The binder covers a patch of cytochrome c oxidase subunit 2 from Acidobacteriota that is built from strands, loops and a short stretch of helix. Phenylalanines and a valine give this surface a hydrophobic region, with arginines and acidic residues nearby.

Target sequence: MAPLRYVYVLCLAVISMGQAAPAPPPGQPPPGAPTRRIVRISAERFVFFPSRITILAGEEVEFRIKSDDTSHGFRVVGGDVNIAIPKRGKGEATVVVRLQDTGRYRFECSRMCGAGHNFMRGELIVREADGRSTP

Starting binder, 86 residues: DDDEDYSEEERRRLRMYGEAFARYLASGEDDPEEIEEFLKSAAEKAVEKGLHRLARKFAELYEKFRKGDKSGFDELVRLFDRVLNQ

This is the structural model for those sequences.
Amino acid sequence: MAPLRYVYVLCLAVISMGQAAPAPPPGQPPPGAPTRRIVRISAERFVFFPSRITILAGEEVEFRIKSDDTSHGFRVVGGDVNIAIPKRGKGEATVVVRLQDTGRYRFECSRMCGAGHNFMRGELIVREADGRSTP
Amino acid sequence: DDDEDYSEEERRRLRMYGEAFARYLASGEDDPEEIEEFLKSAAEKAVEKGLHRLARKFAELYEKFRKGDKSGFDELVRLFDRVLNQ
């Protein structure tokens, strides 16, 4: 039996006063819509933190990247992403990434930041979305 | 040995650096000057964050690389392999 369906019947008394709340704040996404995920990354000589990130194919992900020292770069190899990361105290870099094809992508520092620059690499893993949202 | 008694924050940073080092080697790179600078920067950051055991370990490895002590590379590999397999 489906007990949860009875919960909606209990709401009919509300029409008289309307949970006619004041205008609701905007920004509530519709059910089933993809939500934009925020991933925060820190950069320092000579690493990204985290250095392995998994996203879903077709997912819009907002990367927010800050440095804990000098300026750096952020590039996704095989993607259309290459941005500068300002030095500590000068803000953060923001980029929205959406990749349709599953696989393993590398990300790396795209600005010379010292002799250990070649260490600054990471992995962006794109996997298939769960099929639950639509058959 | 003191280097086996790392705090959780120190272990997290060791894994982060170990992953970076593993990717560096997998790309075919092995420049001692690049590794030396990597260790120096890691030690300096550990000092800044008050992570004393980690700072000491990276400073010791930095000095081995700076002096051309060939045991430094093998010791670094063993350190990172230990934390990446935990």
């Amino acid at each position: 039996m489906a007990p949860l369906r009875y919960v909606y019947v209990l709401c009919l008394a509300v029409i008289s006063m309307g949970q006619a709340a004041p205008a609701p704040p905007p920004g509530q996404p519709p059910p089933g819509a993809p939500t934009r995920r925020i991933v925060r990354i820190s950069a320092e000589r000579f690493v990204f933190f985290p250095s392995r990130i998994t996203i879903l194919a077709g997912e819009e992900v907002e990367f927010r990247i800050k440095s804990d020292d000098t300026s750096h770069g952020f590039r996704v190899v095989g993607g259309d992403v290459n941005i500068a990361i300002p030095k500590r105290g000068k803000g953060e870099a923001t980029v929205v990434v959406r990749l349709q094809d599953t696989g393993r992508y590398r990300f790396e520092c795209s600005r010379m930041c010292g002799a250990g620059h070649n260490f600054m690499r990471g992995e962006l893993i794109v996997r298939e979305a769960d099929g639950r949202s639509t058959p | 040995d003191d280097d086996e008694d790392y705090s959780e924050e120190e272990r997290r940073r060791l894994r982060m650096y170990g992953e970076a080092f593993a990717r560096y080697l997998a790309s075919g790179e092995d420049d001692p000057e690049e590794i030396e600078e990597f260790l120096k920067s890691a030690a300096e950051k550990a000092v800044e964050k008050g992570l004393h055991r980690l700072a000491r370990k990276f400073a010791e490895l930095y000095e081995k690389f700076r002096k051309g002590d060939k045991s430094g590379f093998d010791e670094l590999v063993r350190l990172f392999d230990r934390v990446l397999n935990q």

Helices 1 and 2 of the binder meet target Phe46, Val47, Phe49 and Phe119. Helix 1 also reaches target Ser51 and Arg121 to Glu123, while helix 2 extends to target Asp68 and Arg88. All structures and binding changes described here are computational predictions, not laboratory measurements. Each candidate is made from the best design so far, the template, and compared with it.

## Candidate 1: Ser27Ala

Binding is evaluated for Ser27Ala, which is predicted to help. Ser27, on binder helix 1, hydrogen bonds to target Arg121, whereas alanine only grazes that residue. The contacts do not explain the gain, although alanine's greater preference for helices may contribute. This design becomes the template.

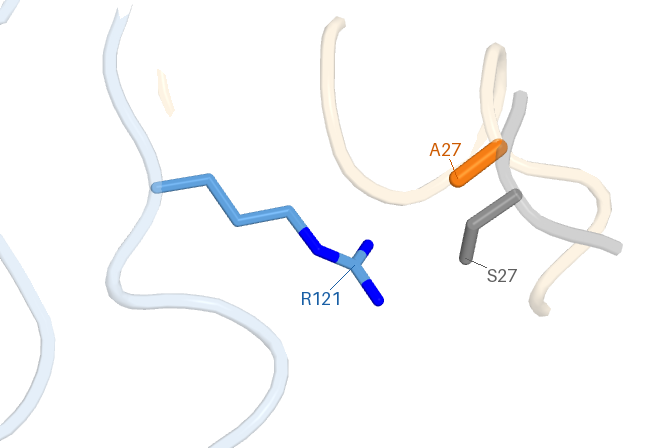
Ser27Ala beside target Arg121, with the old side chain in gray, the new one in orange and the target in blue. Dashes in these pictures mark polar contacts in a single prediction; some don't hold up in repeat predictions, and the text doesn't count them.

## Candidate 2: Tyr24Leu

For the Tyr24Leu variant, predicted affinity falls steeply relative to the template. The tyrosine, on helix 1, lies against target Asn118 and Phe119, and leucine keeps only the Phe119 contact. Binder Arg23 also loses its hydrogen bond to the backbone of target Ser51 and its contact with target Gly122. The broad ring probably covers this site in a way that a shorter, branched side chain cannot.

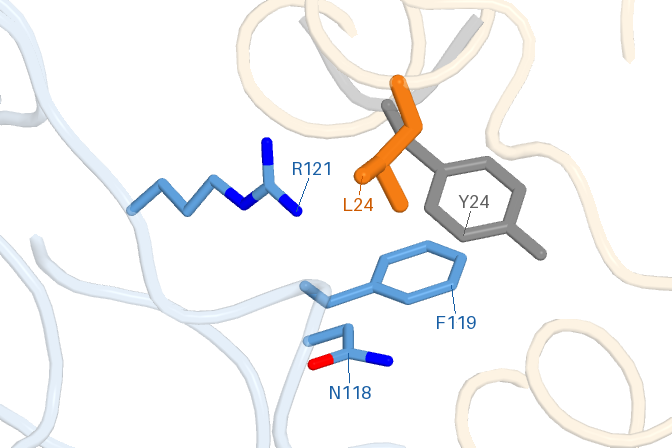
Tyr24Leu near target Asn118, Phe119 and Arg121, with the old binder laid onto the new pose.

## Candidate 3: Arg23Tyr and Lys45Met

Together, Arg23Tyr and Lys45Met render the binder much less potent in predicted binding. On helix 1, Arg23 hydrogen bonds to the side chain and backbone of target Ser51. Tyrosine gives up these bonds, lying along target Arg121 to Glu123 and bonding to the Gly122 backbone. On helix 2, methionine keeps the lysine's contact with target Glu44 but loses its salt bridge and backbone hydrogen bond to target Asp68. Either mutation could account for the decline.

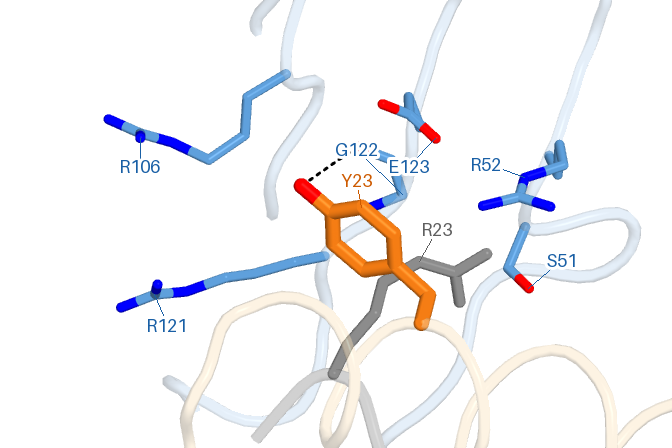
Arg23Tyr among target Ser51, Arg52, Arg106 and Arg121 to Glu123.

## Candidate 4: Arg23Asp and Glu37Tyr

If Arg23Asp and Glu37Tyr are engineered into the template, the target is expected to find it a far looser partner. The pose shifts, and binder Asp23 pairs with target Arg40, away from the site the arginine occupied. On helix 2, Glu37 forms a salt bridge with target Arg45 and touches target Phe46 and Ala115, whereas tyrosine merely brushes target Ser51. Reversing one charge and removing another may undermine the original alignment.

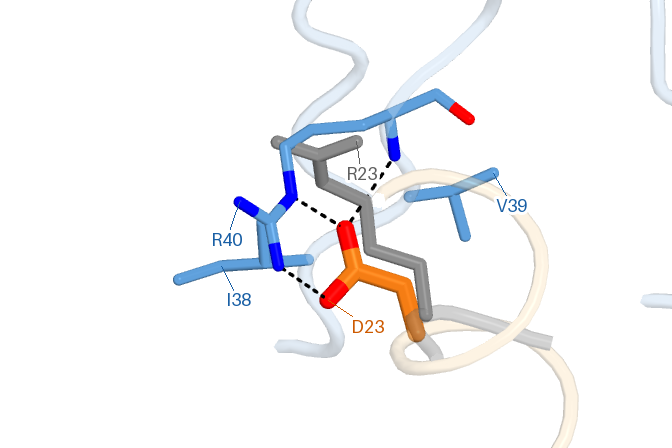
Arg23Asp near target Ile38, Val39 and Arg40, with the old binder laid onto the new pose.

## Candidate 5: Tyr24Leu and Phe38Leu

The variant with Tyr24Leu and Phe38Leu is modelled as a much worse binder than the template. Binder Leu24 again fails to reach target Asn118. On helix 2, Leu38 retains the phenylalanine's contact with target Phe119 and adds target Phe46, but binder Phe21 and Ile35 both come away from Phe119. Since Tyr24Leu is already costly alone, the effect of Phe38Leu remains unknown.

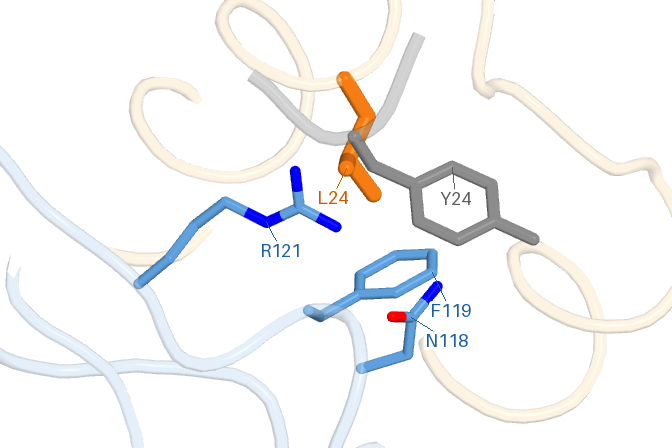
Tyr24Leu in the double variant, beside target Asn118, Phe119 and Arg121.

## Candidate 6: Ile35Ala

For this binder, Ile35Ala greatly hinders predicted binding. In the template, this helix 2 isoleucine rests against target Phe119, which alanine scarcely reaches. Binder Phe21, Tyr24 and Phe38 gather around the same ring, so trimming the isoleucine probably opens a gap in a shared hydrophobic pocket.

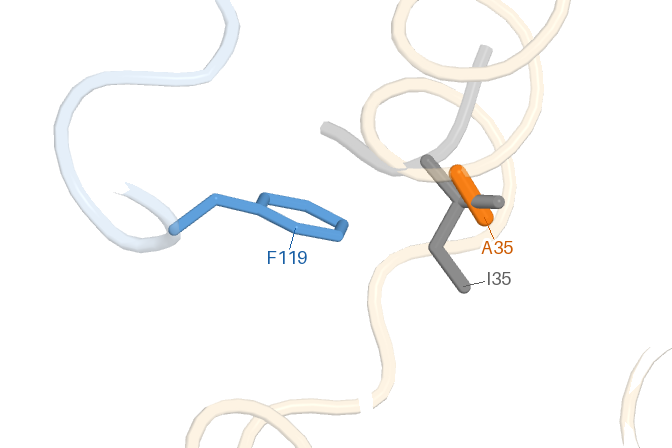
Ile35Ala next to target Phe119.

## Candidate 7: Tyr17Arg and Tyr24Arg

Binding is evaluated for Tyr17Arg with Tyr24Arg, a pair predicted to hurt it severely. In the template, Tyr17 on helix 1 hydrogen bonds to target Glu44 and leans on target Val47, while binder Tyr24 covers target Asn118 and Phe119. The variant cannot be placed reliably on the target, so its contacts are unknown. Flexible, charged side chains are plausibly poor substitutes for rings on this partly hydrophobic surface.

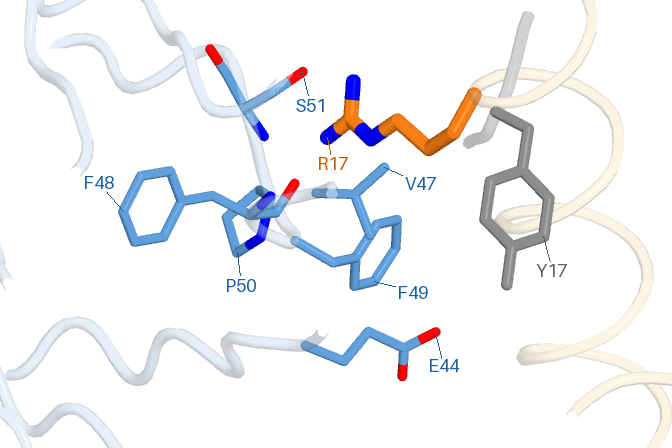
Tyr17Arg near target Glu44, Val47 and Phe49, with the variant laid onto the template's pose.

## Candidate 8: Ala20Thr and Tyr24Ile

For the variant with Ala20Thr and Tyr24Ile, computed affinity drops sharply. Ala20, on helix 1, only skims target Phe46, Val47 and Phe119, whereas threonine bonds to the Phe46 backbone and meets Phe119. Isoleucine at position 24, like leucine, loses target Asn118, and binder Glu37 parts from target Arg45 and Phe46. The missing tyrosine is the likelier cause, although the two mutations are not separated here.

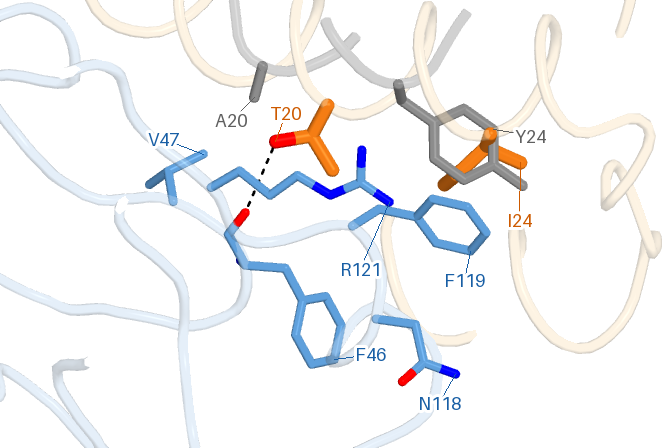
Ala20Thr and Tyr24Ile facing target Phe46, Val47, Asn118, Phe119 and Arg121.

## Candidate 9: Arg23Ser

Arg23Ser is predicted to render the binder less potent. The arginine bonds to target Ser51 and stretches across target Arg121 and Gly122, while serine makes only glancing contact with Ser51 and Arg121. The backbone of binder Ala20 gains a hydrogen bond to target Ser51, but binder Glu19 loses its own. Serine seems too short to span this part of the surface.

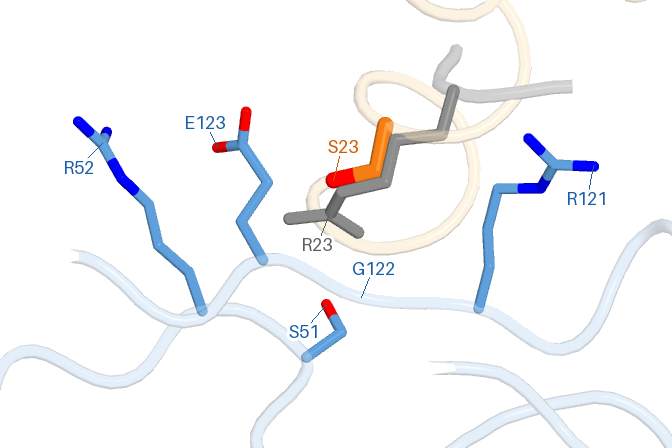
Arg23Ser beside target Ser51, Arg52 and Arg121 to Glu123.

## Candidate 10: Glu48Asp

With Glu48Asp built in, the binder is expected to be a much looser partner for the target. Glu48, on helix 2, forms a salt bridge with target Arg88 despite lying near the like charge of target Asp68. Aspartate is one methylene shorter and makes no lasting contact. Binder Ile35 and Ser41 also lose touch with target Phe119 and Arg45, respectively, so the cost may reflect a wider loosening of helix 2 as well as the lost bridge.

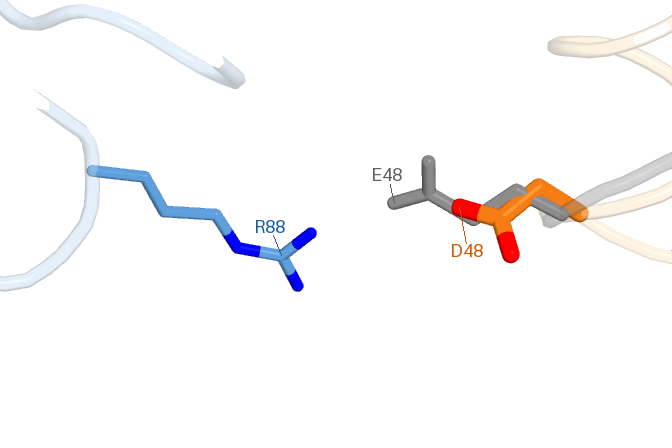
Glu48Asp opposite target Arg88.

## Candidate 11: Glu29Gln and Glu34Leu

The variant with Glu29Gln and Glu34Leu is predicted to be a worse binder than the template. In the loop between helices 1 and 2, neutral Gln29 forfeits the salt bridge to target Arg121 and finds no stable replacement. On helix 2, Leu34 trades a hydrogen bond to target Asn118 for nonpolar contact with target Ala115 and Phe119, while binder Ile35 loses Phe119. The new packing apparently does not repay these losses, and the template still carries only Ser27Ala.

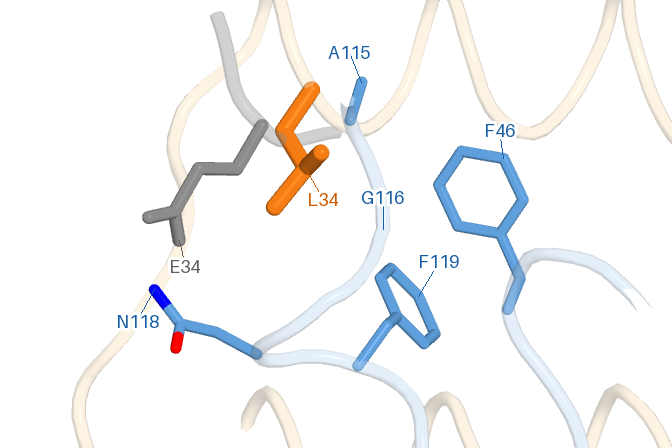
Glu34Leu among target Phe46, Ala115, Gly116, Asn118 and Phe119.

## Candidate 12: Ala20Ser and Glu29His

For this binder, Ala20Ser with Glu29His helps predicted binding. Where alanine makes only faint contact, the serine hydroxyl bonds to the backbones of target Phe46 and Phe119. The loop histidine gives up the salt bridge to target Arg121 and settles against target Asn118. A small hydroxyl that satisfies backbone groups within the interface is a plausible source of the gain, but neither mutation is tested alone. Both enter the template.

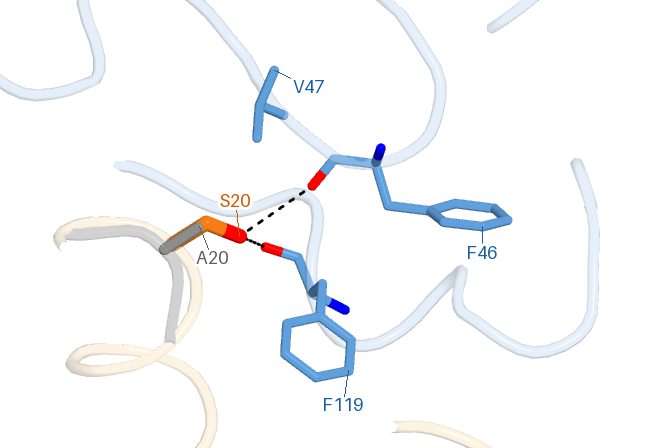
Ala20Ser beside target Phe46, Val47 and Phe119.

## Candidate 13: Arg13Asn and Ile35Met

Binding is evaluated for Arg13Asn and Ile35Met, which together are predicted neither to help nor to hurt. On helix 1, Asn13 loses the arginine's salt bridge to target Glu44. Methionine at position 35, unlike alanine, preserves contact with target Phe119, suggesting that hydrophobic reach matters there more than exact shape. Binder Lys45 switches its salt bridge from target Asp68 to Asp69, and gains may be offsetting losses. Neither mutation is kept.

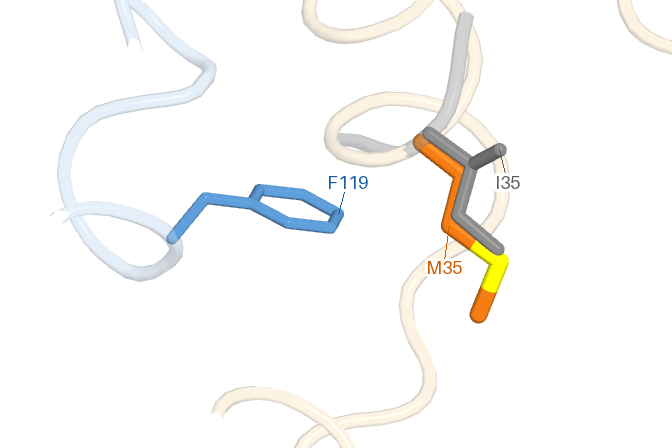
Ile35Met next to target Phe119.

## Candidate 14: Arg23Asp and Glu37Phe

For the variant with Arg23Asp and Glu37Phe, modelled affinity falls far below the template's. Binder Asp23 forms a salt bridge with target Arg52 and still touches target Arg121, but abandons the arginine's contacts with target Ser51, Gly122 and Glu123. Binder Phe37 keeps target Ala115 and loses target Phe46. Matching a nearby charge appears insufficient when so much contact is lost, though the blame cannot be divided between the mutations.

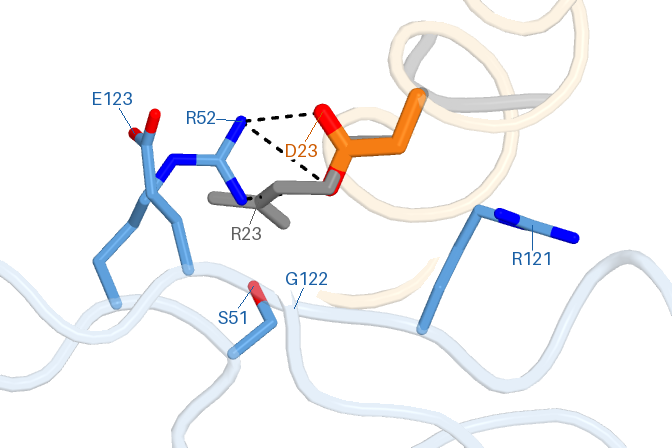
Arg23Asp beside target Ser51, Arg52 and Arg121 to Glu123.

## Candidate 15: Glu9Ala and Arg23Phe

Glu9Ala and Arg23Phe render the binder more potent in predicted binding. Position 9, on helix 1, has no persistent target contact before or after. Binder Phe23 gives up the hydrogen bonds to target Ser51 and the salt bridge to target Glu123, but its ring spreads across target Ser51, Arg52 and Arg121 to Glu123. It also removes a positive charge from beside Arg52.

Broad, uncharged coverage may explain the gain, which comes despite the loss of the bridge from binder Glu48 to target Arg88, although Ala9 could also help by stabilizing the helix. The earlier variant with tyrosine at position 23 may have suffered from its hydroxyl or from the accompanying Lys45Met. Glu9Ala and Arg23Phe are carried forward.

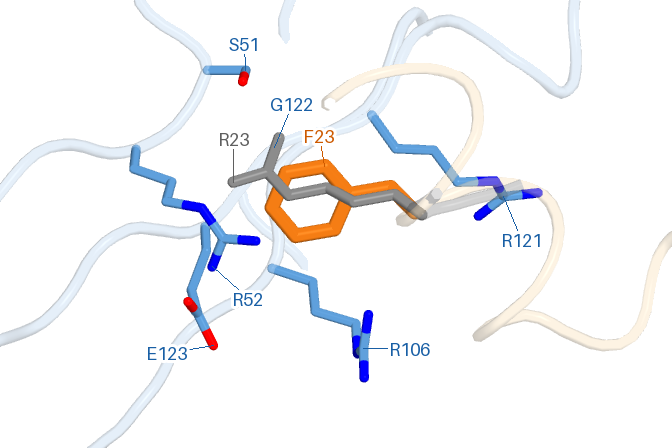
Arg23Phe among target Ser51, Arg52, Arg106 and Arg121 to Glu123.

## Candidate 16: His29Gly and Lys49Arg

If His29Gly and Lys49Arg are introduced, the target is expected to find the binder an essentially unchanged partner. Glycine removes the histidine's contact with target Asn118 and the hydrogen bond it makes in this template to target Arg121. On helix 2, position 49 moves its salt bridge from target Asp68 to Glu44. Binder Lys45 also releases Asp68, while binder Ser41 gains a bond to the backbone of target Arg45. These polar exchanges may roughly cancel, and the template is retained.

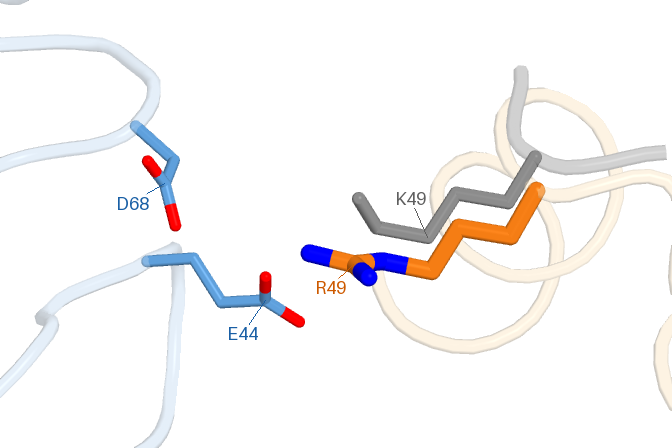
Lys49Arg near target Glu44 and Asp68.

## The resulting design and the target's preferences

The best design overall is candidate 15, which carries Glu9Ala, Ala20Ser, Arg23Phe, Ser27Ala and Glu29His. It is predicted to bind far better than the starting design, and its interface is modelled with confidence.

Final sequence: DDDEDYSEAERRRLRMYGESFAFYLAAGHDDPEEIEEFLKSAAEKAVEKGLHRLARKFAELYEKFRKGDKSGFDELVRLFDRVLNQ

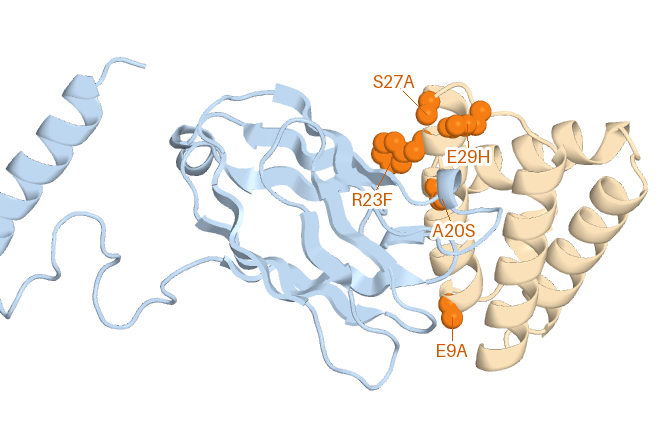
The final complex, with the target in pale blue, the binder in pale orange and the side chains that differ from the start as orange spheres.

The predictions favor a binder that surrounds target Phe119 with large hydrophobic side chains, supplied here by Phe21, Tyr24, Ile35 and Phe38. Binder position 24 does best with tyrosine, which also reaches target Asn118, and position 35 with isoleucine or possibly methionine. Binder Met16 and Tyr17 extend this coverage to target Val47. Elsewhere on helix 1, the favored combination is serine at 20 for bonding to the target backbone, phenylalanine at 23 for broad uncharged contact, and alanine at 27. Of these three, only the alanine is supported by a single mutation.

Polar contacts from binder positions 13, 29, 45 and 49 appear more exchangeable, since variants that rearrange them can hold their predicted affinity. The predictions disfavor replacing binder Tyr24 with an aliphatic or charged residue, cutting Ile35 back to alanine, placing a short polar residue at 23, and shortening Glu48 to aspartate.